# Substitutions in a nanobody against a YokE-like PH domain

The surface this nanobody covers lies on a YokE-like PH domain-containing protein from Spirochaetota. It takes in a short strand, the proline-rich loop that follows, and the helix near the C-terminus with the loop leading into it.

Target sequence: MDASVEAFWAGFEKETGEKALCRTMGQYFPSPKDRSDWGLLVLSPSGLRFRKTPSENWFASIFKASSSAVPSRSEDDLVIPYSSINRISLPPKKFLDFLFGTPFCAFTVSYQHDGKEKEARFAADPKSDILARLHASIQAQ

Starting nanobody (VHH): QVQLVESGGGLVQVGGSLRLSCVVSGSVSDNSIMGWYRQAPGKRREMVADILSSGAAFYAGSVKGRFTISRDNAKKTSYLQMNNVKPEDTGVYYCRLLSYDDYWGQGTQVTVSS

Co-folded model of the target and the binder:
Amino acid sequence: MDASVEAFWAGFEKETGEKALCRTMGQYFPSPKDRSDWGLLVLSPSGLRFRKTPSENWFASIFKASSSAVPSRSEDDLVIPYSSINRISLPPKKFLDFLFGTPFCAFTVSYQHDGKEKEARFAADPKSDILARLHASIQAQ
Amino acid sequence: QVQLVESGGGLVQVGGSLRLSCVVSGSVSDNSIMGWYRQAPGKRREMVADILSSGAAFYAGSVKGRFTISRDNAKKTSYLQMNNVKPEDTGVYYCRLLSYDDYWGQGTQVTVSS
């Protein structure tokens, strides 16, 4: 167990005011034409949070530079309360997509925000249980 | 058109075992999640177990160590092995599938008798 990693998440939980029950690196797709953003996917008691990071390996890189590590903080986090989620869906996975080596599981969250239905497209590490836990959490609403 | 058909429900004595099955007809995503939920009279529907297409499984605390979820991806089938059942396991058990959309079965009754 890495004490630096524990301290980062303790700070994250203090900043957000909620436990980080499930957390992984992932991607967010702002539109079909844009490059994905890398970031932290986090499940908390109230919802799903995505915090953009500068790169895929940002999280690991900040713990190698112990004296210069700066905790990530962004007021632009995407926060999706479970109560706002209408559905989750999985896109069709083509064989060619698998051959191009993306190891991440893509999913779409349809949710209400300011009276409008929105979609957020993510990809999560397939070793993470975040999708299964998200799926279970929205049923309770 | 996706349909989920549960089977295997019924009467089981306290401490006994029962195996539920859910067969999916139609197209299923490679990244799908199959699950079992249950609802007792007067209570909210609760998660019992989920299983990813990889075989990774997740359980409610109340059933951990007694129930086992498994899946056969080729048959598009999930199974819930219920062992050492207790009266509080009584309820309607629903199969759930997260695939291209979120689907539910019609439910199968499980009744645990003394």
């Amino acid at each position: 167990m890495d004490a630096s990693v524990e301290a980062f998440w303790a700070g994250f939980e203090k900043e957000t005011g909620e436990k980080a029950l499930c957390r992984t690196m992932g991607q967010y797709f702002p539109s079909p034409k844009d490059r994905s953003d890398w970031g932290l996917l986090v499940l908390s008691p109230s919802g799903l949070r995505f915090r953009k990071t500068p790169s895929e390996n940002w999280f690991a890189s900040i713990f190698k530079a112990s004296s210069s590590a700066v905790p990530s903080r962004s007021e632009d986090d995407l926060v999706i309360p479970y109560s706002s989620i209408n559905r989750i869906s999985l896109p069709p996975k083509k064989f060619l997509d698998f051959l191009f080596g993306t190891p991440f599981c893509a999913f779409t969250v349809s949710y209400q925000h300011d009276g409008k239905e929105k979609e957020a497209r993510f990809a999560a590490d397939p070793k993470s249980d975040i999708l299964a836990r998200l799926h279970a959490s929205i049923q309770a609403q | 058109q996706v349909q989920l058909v549960e089977s295997g429900g019924g009467l089981v004595q306290v401490g006994g075992s029962l195996r539920l099955s859910c067969v999916v007809s139609g197209s299923v995503s490679d990244n799908s999640i199959m699950g079992w939920y249950r609802q007792a009279p007067g209570k909210r529907r609760e998660m019992v177990a989920d299983i990813l297409s990889s075989g990774a499984a997740f359980y409610a605390g109340s059933v951990k160590g007694r129930f086992t979820i498994s899946r056969d991806n080729a048959k598009k089938t999930s199974y819930l092995q219920m062992n050492n059942v207790k009266p509080e396991d009584t309820g309607v058990y629903y199969c759930r599938l997260l695939s291209y959309d979120d689907y539910w079965g019609q439910g199968t009754q499980v009744t645990v008798s003394s």

Residues are numbered sequentially along each chain, not by an antibody scheme. All structures and effects on binding come from computation, and none is measured. Each trial alters the parent sequence, meaning the best design so far. The first parent has no reliably modelled position on the target.

## Trial 1: Ser32 to Trp and Asp101 to Trp

Changing Ser32 to Trp in CDR1 and Asp101 to Trp in CDR3 is computed to be unfavorable. Tryptophan offers a broad surface for burial, but neither parent nor variant docks convincingly, so contacts cannot explain the result.

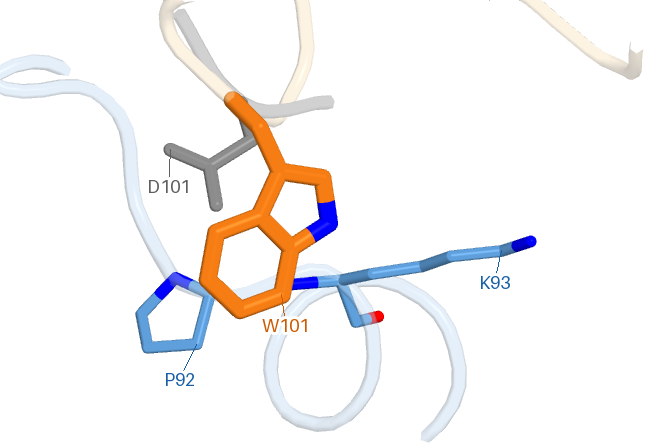
Asp101 to Trp near target Pro92 and Lys93, with the old binder laid onto the new pose, the old side chain gray, the new one orange and target residues blue. The close-ups each come from a single predicted structure, whose polar contacts are dashed; the discussion ignores those that don't recur across predictions.

## Trial 2: Ser29 to Leu and Ser99 to Trp

Ser29 to Leu in CDR1, paired with Ser99 to Trp in CDR3, is predicted to be unfavorable. Two small polar side chains become larger and hydrophobic, yet the nanobody's placement remains uncertain.

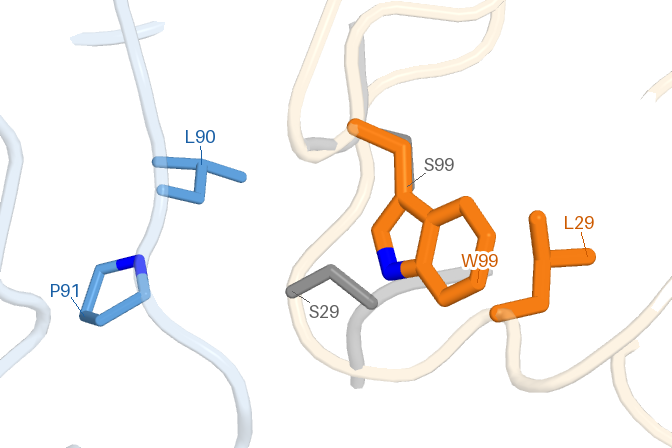
Ser99 to Trp and Ser29 to Leu, with target Leu90 and Pro91.

## Trial 3: Asp50 to Asn

In CDR2, Asp50 to Asn is computed to be unfavorable. The amide removes a negative charge while preserving size, but there is again no dependable pose to interpret. The starting design remains the parent.

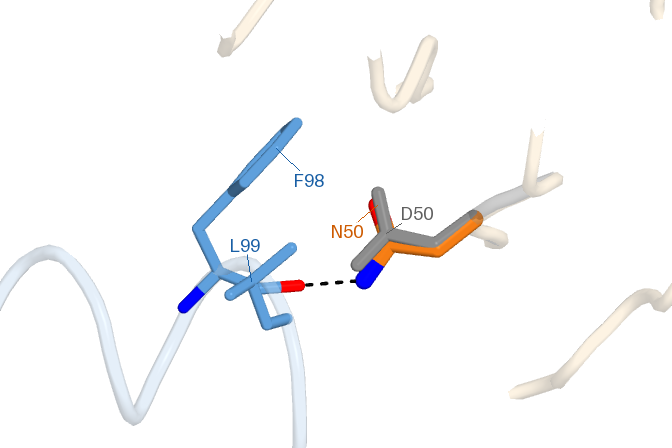
Asp50 to Asn near target Phe98 and Leu99, with the old binder laid onto the new pose.

## Trial 4: Tyr100 to Arg

Replacing Tyr100 with Arg in CDR3 is computed to be favorable. A defined pose emerges, with a backbone hydrogen bond between Arg100 and Ser89 in the target's strand. That bond does not explain the preference for arginine, which may help indirectly by changing how CDR3 sits. The substitution is carried forward.

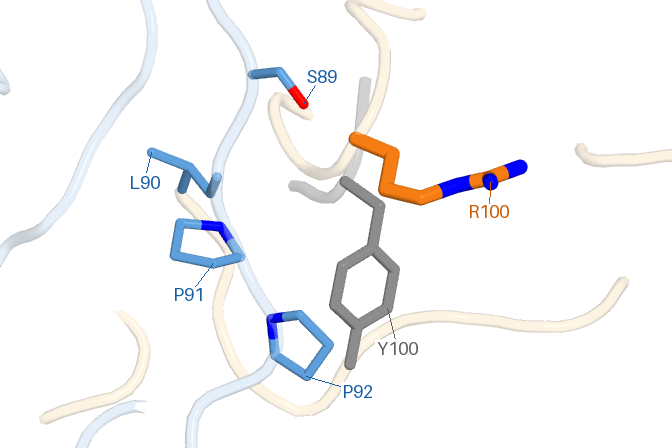
Tyr100 to Arg beside target Ser89, Leu90, Pro91 and Pro92.

## Trial 5: Ser53 to Asp and Leu98 to Glu

Ser53 to Asp in CDR2 with Leu98 to Glu in CDR3 is predicted to be strongly unfavorable. In the parent, Ser53 only grazes target Lys93, whereas Leu98 rests against target Ile88, Leu90 and His135. The variant has no stable placement. Burying a carboxylate in that largely nonpolar patch is a likely cost, although the two substitutions are not separated.

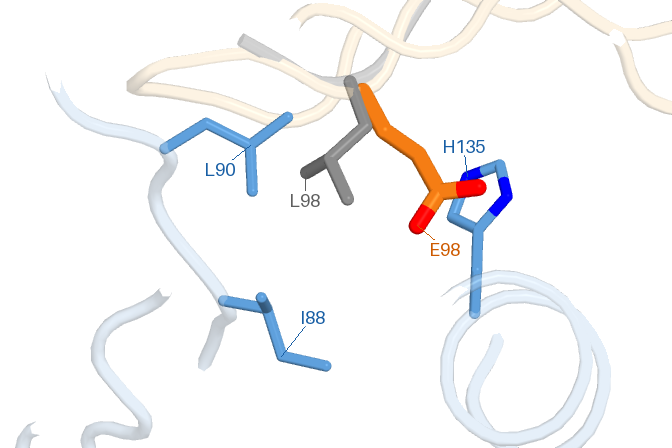
Leu98 to Glu among target Ile88, Leu90 and His135, with the variant laid onto the earlier pose.

## Trial 6: Arg96 to Leu and Ser99 to Phe

Two CDR3 substitutions, Arg96 to Leu and Ser99 to Phe, are together computed to be favorable. Arg96 hydrogen-bonds to target His135 and to the backbone of His135 and Ile138. Leucine gives up these bonds but still packs against His135. Phe99 preserves the serine's main-chain hydrogen bond with target Leu90.

The neighbors adjust as well. Framework Tyr37 now packs on His135 and hydrogen-bonds to it, and binder Asp101 meets target Arg87. Meanwhile, binder Asp50 loses its bond to His135, and Leu98 leaves target Leu90. A smaller, neutral residue at 96 may let the helix settle differently, but the gain belongs to the pair, and both enter the parent sequence.

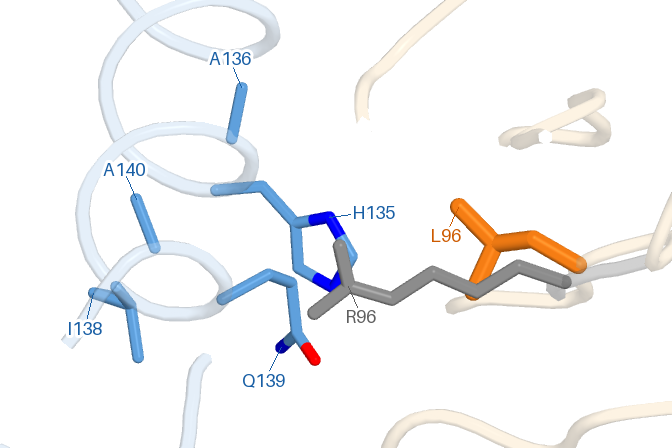
Arg96 to Leu, with target His135, Ile138 and Gln139.

## Trial 7: Asn31 to Met and Asp102 to Phe

The combination of Asn31 to Met in CDR1 and Asp102 to Phe in CDR3 is computed to be highly unfavorable. Asn31 lies along target residues Leu90 to Lys93 and hydrogen-bonds to the Pro91 backbone. Asp102 bonds to target His135 and Gln139. Neither new side chain can reproduce those bonds, which may explain why the pose becomes uncertain.

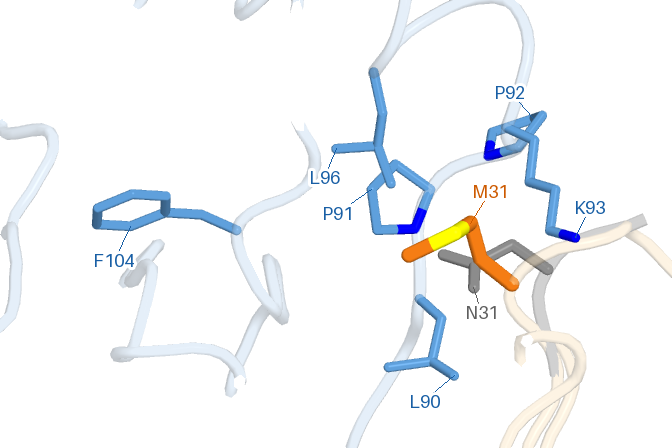
Asn31 to Met near target Leu90, Pro91, Pro92 and Lys93, with the variant laid onto the earlier pose.

## Trial 8: Ser32 to Arg and Phe58 to His

For Ser32 to Arg in CDR1 and Phe58 to His in CDR2, the computed effect is strongly unfavorable. Ser32 just brushes target Leu90, while Phe58 covers target Ser128 and Asp129. No reliable pose survives. The long arginine may crowd the interface, or the smaller, more polar histidine may pack less well.

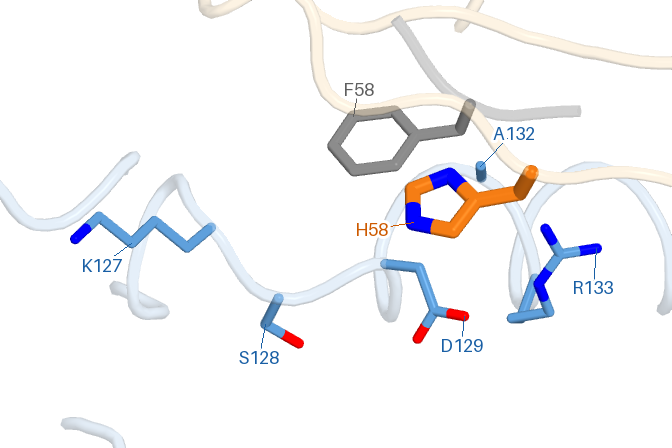
Phe58 to His, with target Ser128, Asp129 and Ala132.

## Trial 9: Ser29 to Trp and Ala56 to Arg

Ser29 to Trp in CDR1, made with Ala56 to Arg in CDR2, is predicted to be favorable. Serine scarcely reaches target Pro91 and Pro92, but tryptophan packs against both and against Leu90. Proline rings are good partners for a flat aromatic face. Ala56 has no persistent contact, whereas arginine extends along target Lys127 and hydrogen-bonds to the Pro126 backbone. Either extension could supply the gain, and both are kept.

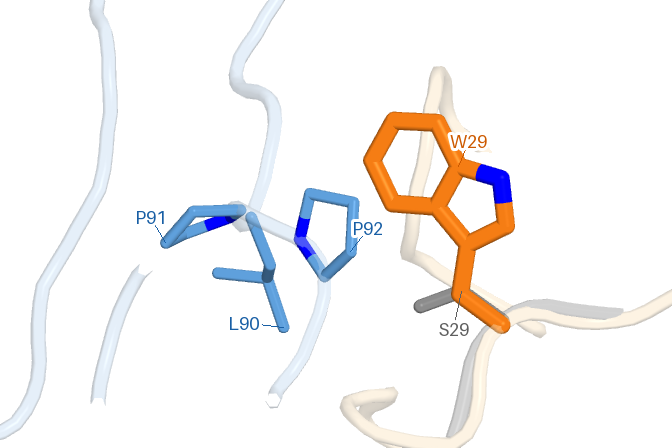
Ser29 to Trp beside target Leu90, Pro91 and Pro92.

## Trial 10: Asp30 to Ser and Leu96 to Arg

Changing Asp30 to Ser in CDR1 and Leu96 to Arg in CDR3 is computed to be very unfavorable. Asp30 packs on target Lys93 and hydrogen-bonds to its backbone, and Leu96 leans on target His135. The variant cannot be placed with confidence. Arginine at 96 is compatible with a pose in an earlier parent, so any harm it does probably depends on the other substitutions present.

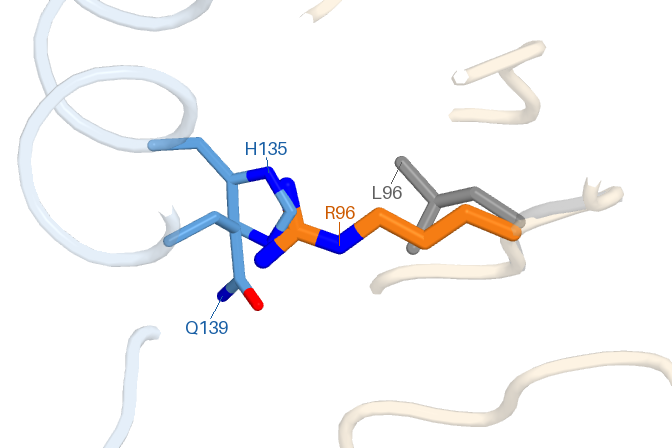
Leu96 to Arg near target His135 and Gln139, with the variant laid onto the earlier pose.

## Trial 11: Asp50 to Arg

The single CDR2 substitution Asp50 to Arg is predicted to be strongly unfavorable. Aspartate fits against Ala132 on the target's helix, and with arginine the docking is no longer defined. The longer side chain may lack room, or the reversed charge may be unwelcome. Since asparagine also fares poorly here, though in an undocked parent, charge may matter as well as size.

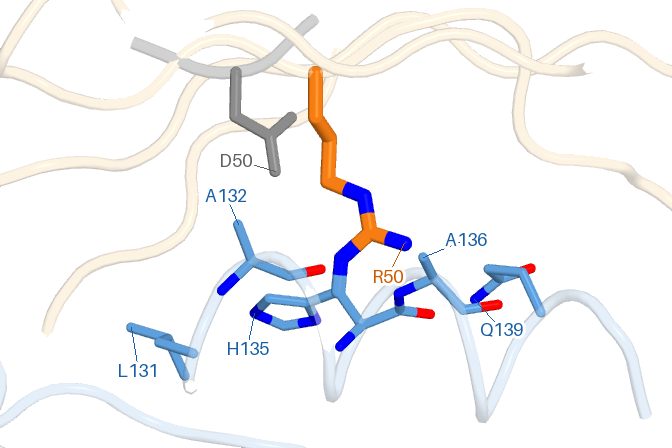
Asp50 to Arg, with target Leu131, Ala132 and His135.

## Trial 12: Leu96 to Ile and Phe99 to Val

Within CDR3, Leu96 to Ile and Phe99 to Val are jointly computed to be highly unfavorable. The parent's packing on target His135 and main-chain bond with target Leu90 give way to an uncertain pose. Both replacements remain hydrophobic but branch at the beta carbon, suggesting that shape near the backbone matters.

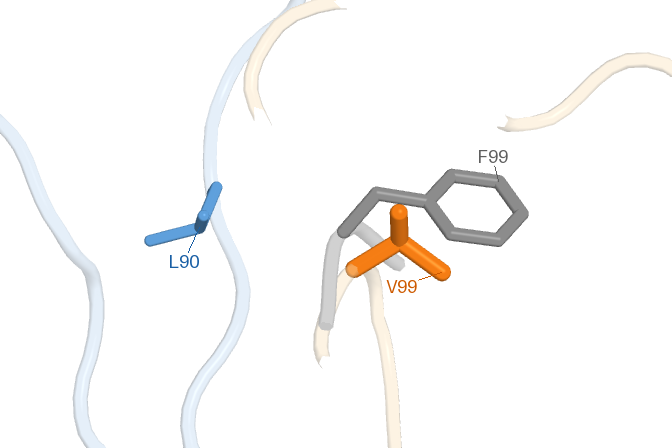
Phe99 to Val beside target Leu90.

## Trial 13: Asp102 to Ala

Shortening Asp102 to Ala in CDR3 is computed to be strongly unfavorable. Alanine lacks the carboxylate that hydrogen-bonds to target His135 and Gln139, and the pose is lost. Because this substitution stands alone, it points to Asp102 as an anchor on the helix. Loss of the same group could account for trial 7.

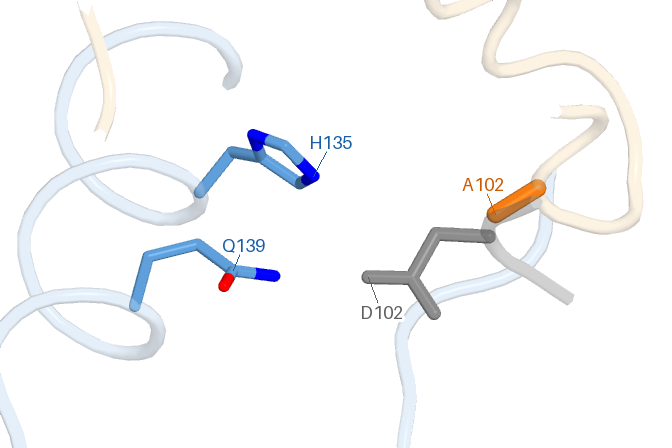
Asp102 to Ala, with target His135 and Gln139.

## Trial 14: Phe99 to His and Arg100 to Gln

Phe99 to His with Arg100 to Gln, both in CDR3, gives a markedly unfavorable prediction. The nanobody still docks, and His99 retains the main-chain bond with target Leu90. Gln100, however, packs on target Pro92 in place of the arginine's bond to Ser89. Binder Trp29 loses its hold on Leu90, Pro91 and Pro92, and a new bond from Arg56 to the target's Lys127 backbone apparently cannot compensate. Glutamine may compete with tryptophan for the proline loop, showing how a substitution in one CDR can disturb another.

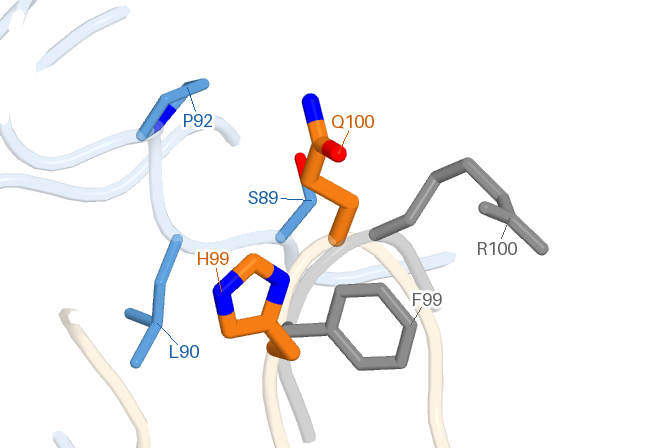
Arg100 to Gln and Phe99 to His, with target Ser89, Leu90 and Pro92.

## Trial 15: Asn31 to Val and Leu96 to Val

Asn31 to Val in CDR1 and Leu96 to Val in CDR3 are computed to be very unfavorable as a pair. Asn31 packs on the target's Leu90 and Leu96 and bonds to its Pro91 backbone, while the binder's own Leu96 touches target His135. The variant finds no clear pose. Valine cannot replace the amide's bond at 31 and may be too short at 96.

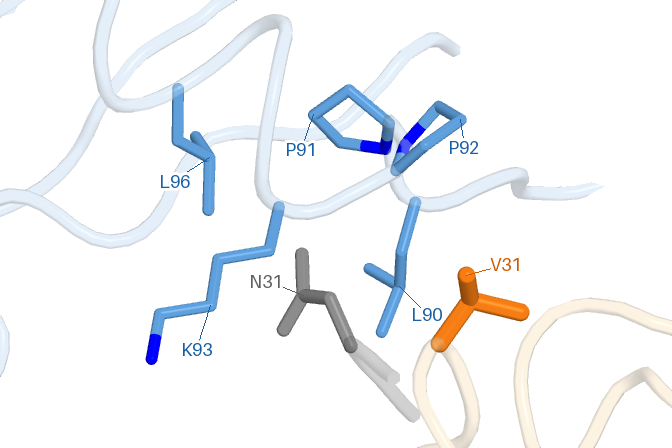
Asn31 to Val near target Leu90, Pro91 and Leu96, with the variant laid onto the earlier pose.

## Trial 16: Asn31 to Arg and Asp102 to Ser

With Asn31 to Arg in CDR1 and Asp102 to Ser in CDR3, the predicted effect is strongly unfavorable. Both replacements can form hydrogen bonds, yet the placement becomes unreliable. Arginine may be too long for the site beside target Pro91, and serine too short to bridge target His135 and Gln139. Given trial 13, losing Asp102 could be sufficient.

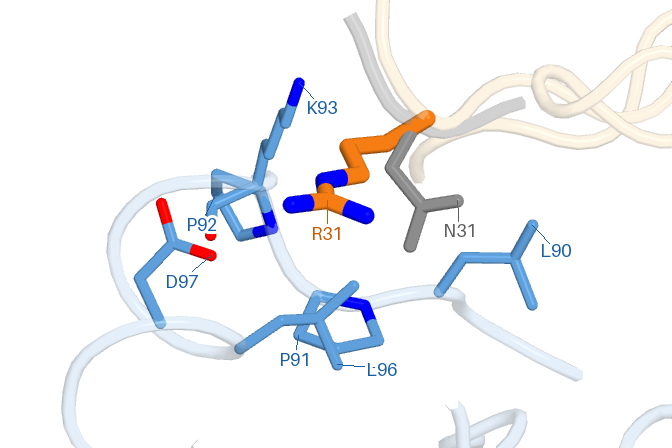
Asn31 to Arg near target Leu90, Pro91 and Leu96, with the variant laid onto the earlier pose.

## Trial 17: Asp30 to Ser

On its own, Asp30 to Ser in CDR1 is computed to be strongly unfavorable. A pose persists, but serine makes only glancing contact with target Lys93, without the aspartate's packing or its bond to the lysine backbone. This substitution could therefore explain much of trial 10, although the pose disappears only when Arg96 accompanies it.

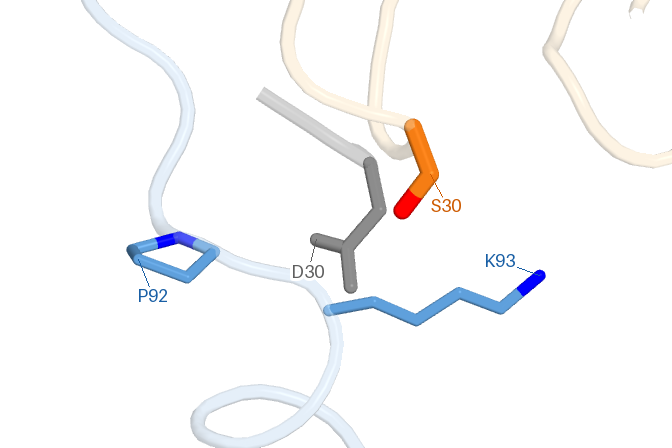
Asp30 to Ser beside target Pro92 and Lys93.

## The resulting design

The best design is the one from trial 9, carrying Ser29 to Trp, Ala56 to Arg, Arg96 to Leu, Ser99 to Phe and Tyr100 to Arg. It is computed to be far more favorable than the start, with moderate confidence in its interface.

Final nanobody: QVQLVESGGGLVQVGGSLRLSCVVSGSVWDNSIMGWYRQAPGKRREMVADILSSGRAFYAGSVKGRFTISRDNAKKTSYLQMNNVKPEDTGVYYCLLLFRDDYWGQGTQVTVSS

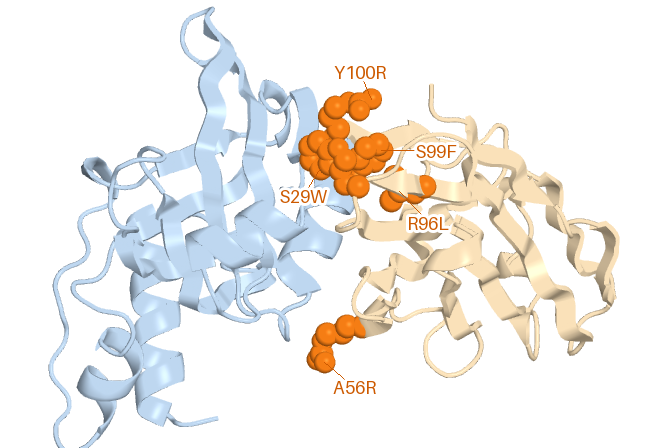
The final complex, with the target pale blue, the binder pale orange and side chains that differ from the start as orange spheres.

## What the target wants from a binder

Along the target's strand and proline loop, the predictions favor backbone hydrogen bonds flanked by nonpolar packing. Binder Phe99 and Arg100 bond to target Leu90 and Ser89, Leu98 covers Ile88, and Trp29 lies over the prolines. Beside them, the short polar side chains of Asp30 and Asn31 suit the target's backbone at Lys93 and Pro91.

On the helix, target His135 is the hub. The predictions favor a carboxylate at binder position 102 to link it with Gln139, with Leu96, Leu98 and framework Tyr37 and Trp104 packed around it. Binder Asp50 and Phe58 cover target Ala132, and Arg56 reaches the preceding loop.

The clearest things to avoid are trimming Asp30 or Asp102, putting arginine at 50, and restoring tyrosine at 100, since single substitutions support each. Paired substitutions argue more tentatively against charge at 98, beta-branching at 96 or 99, and replacing Asn31 or Phe58.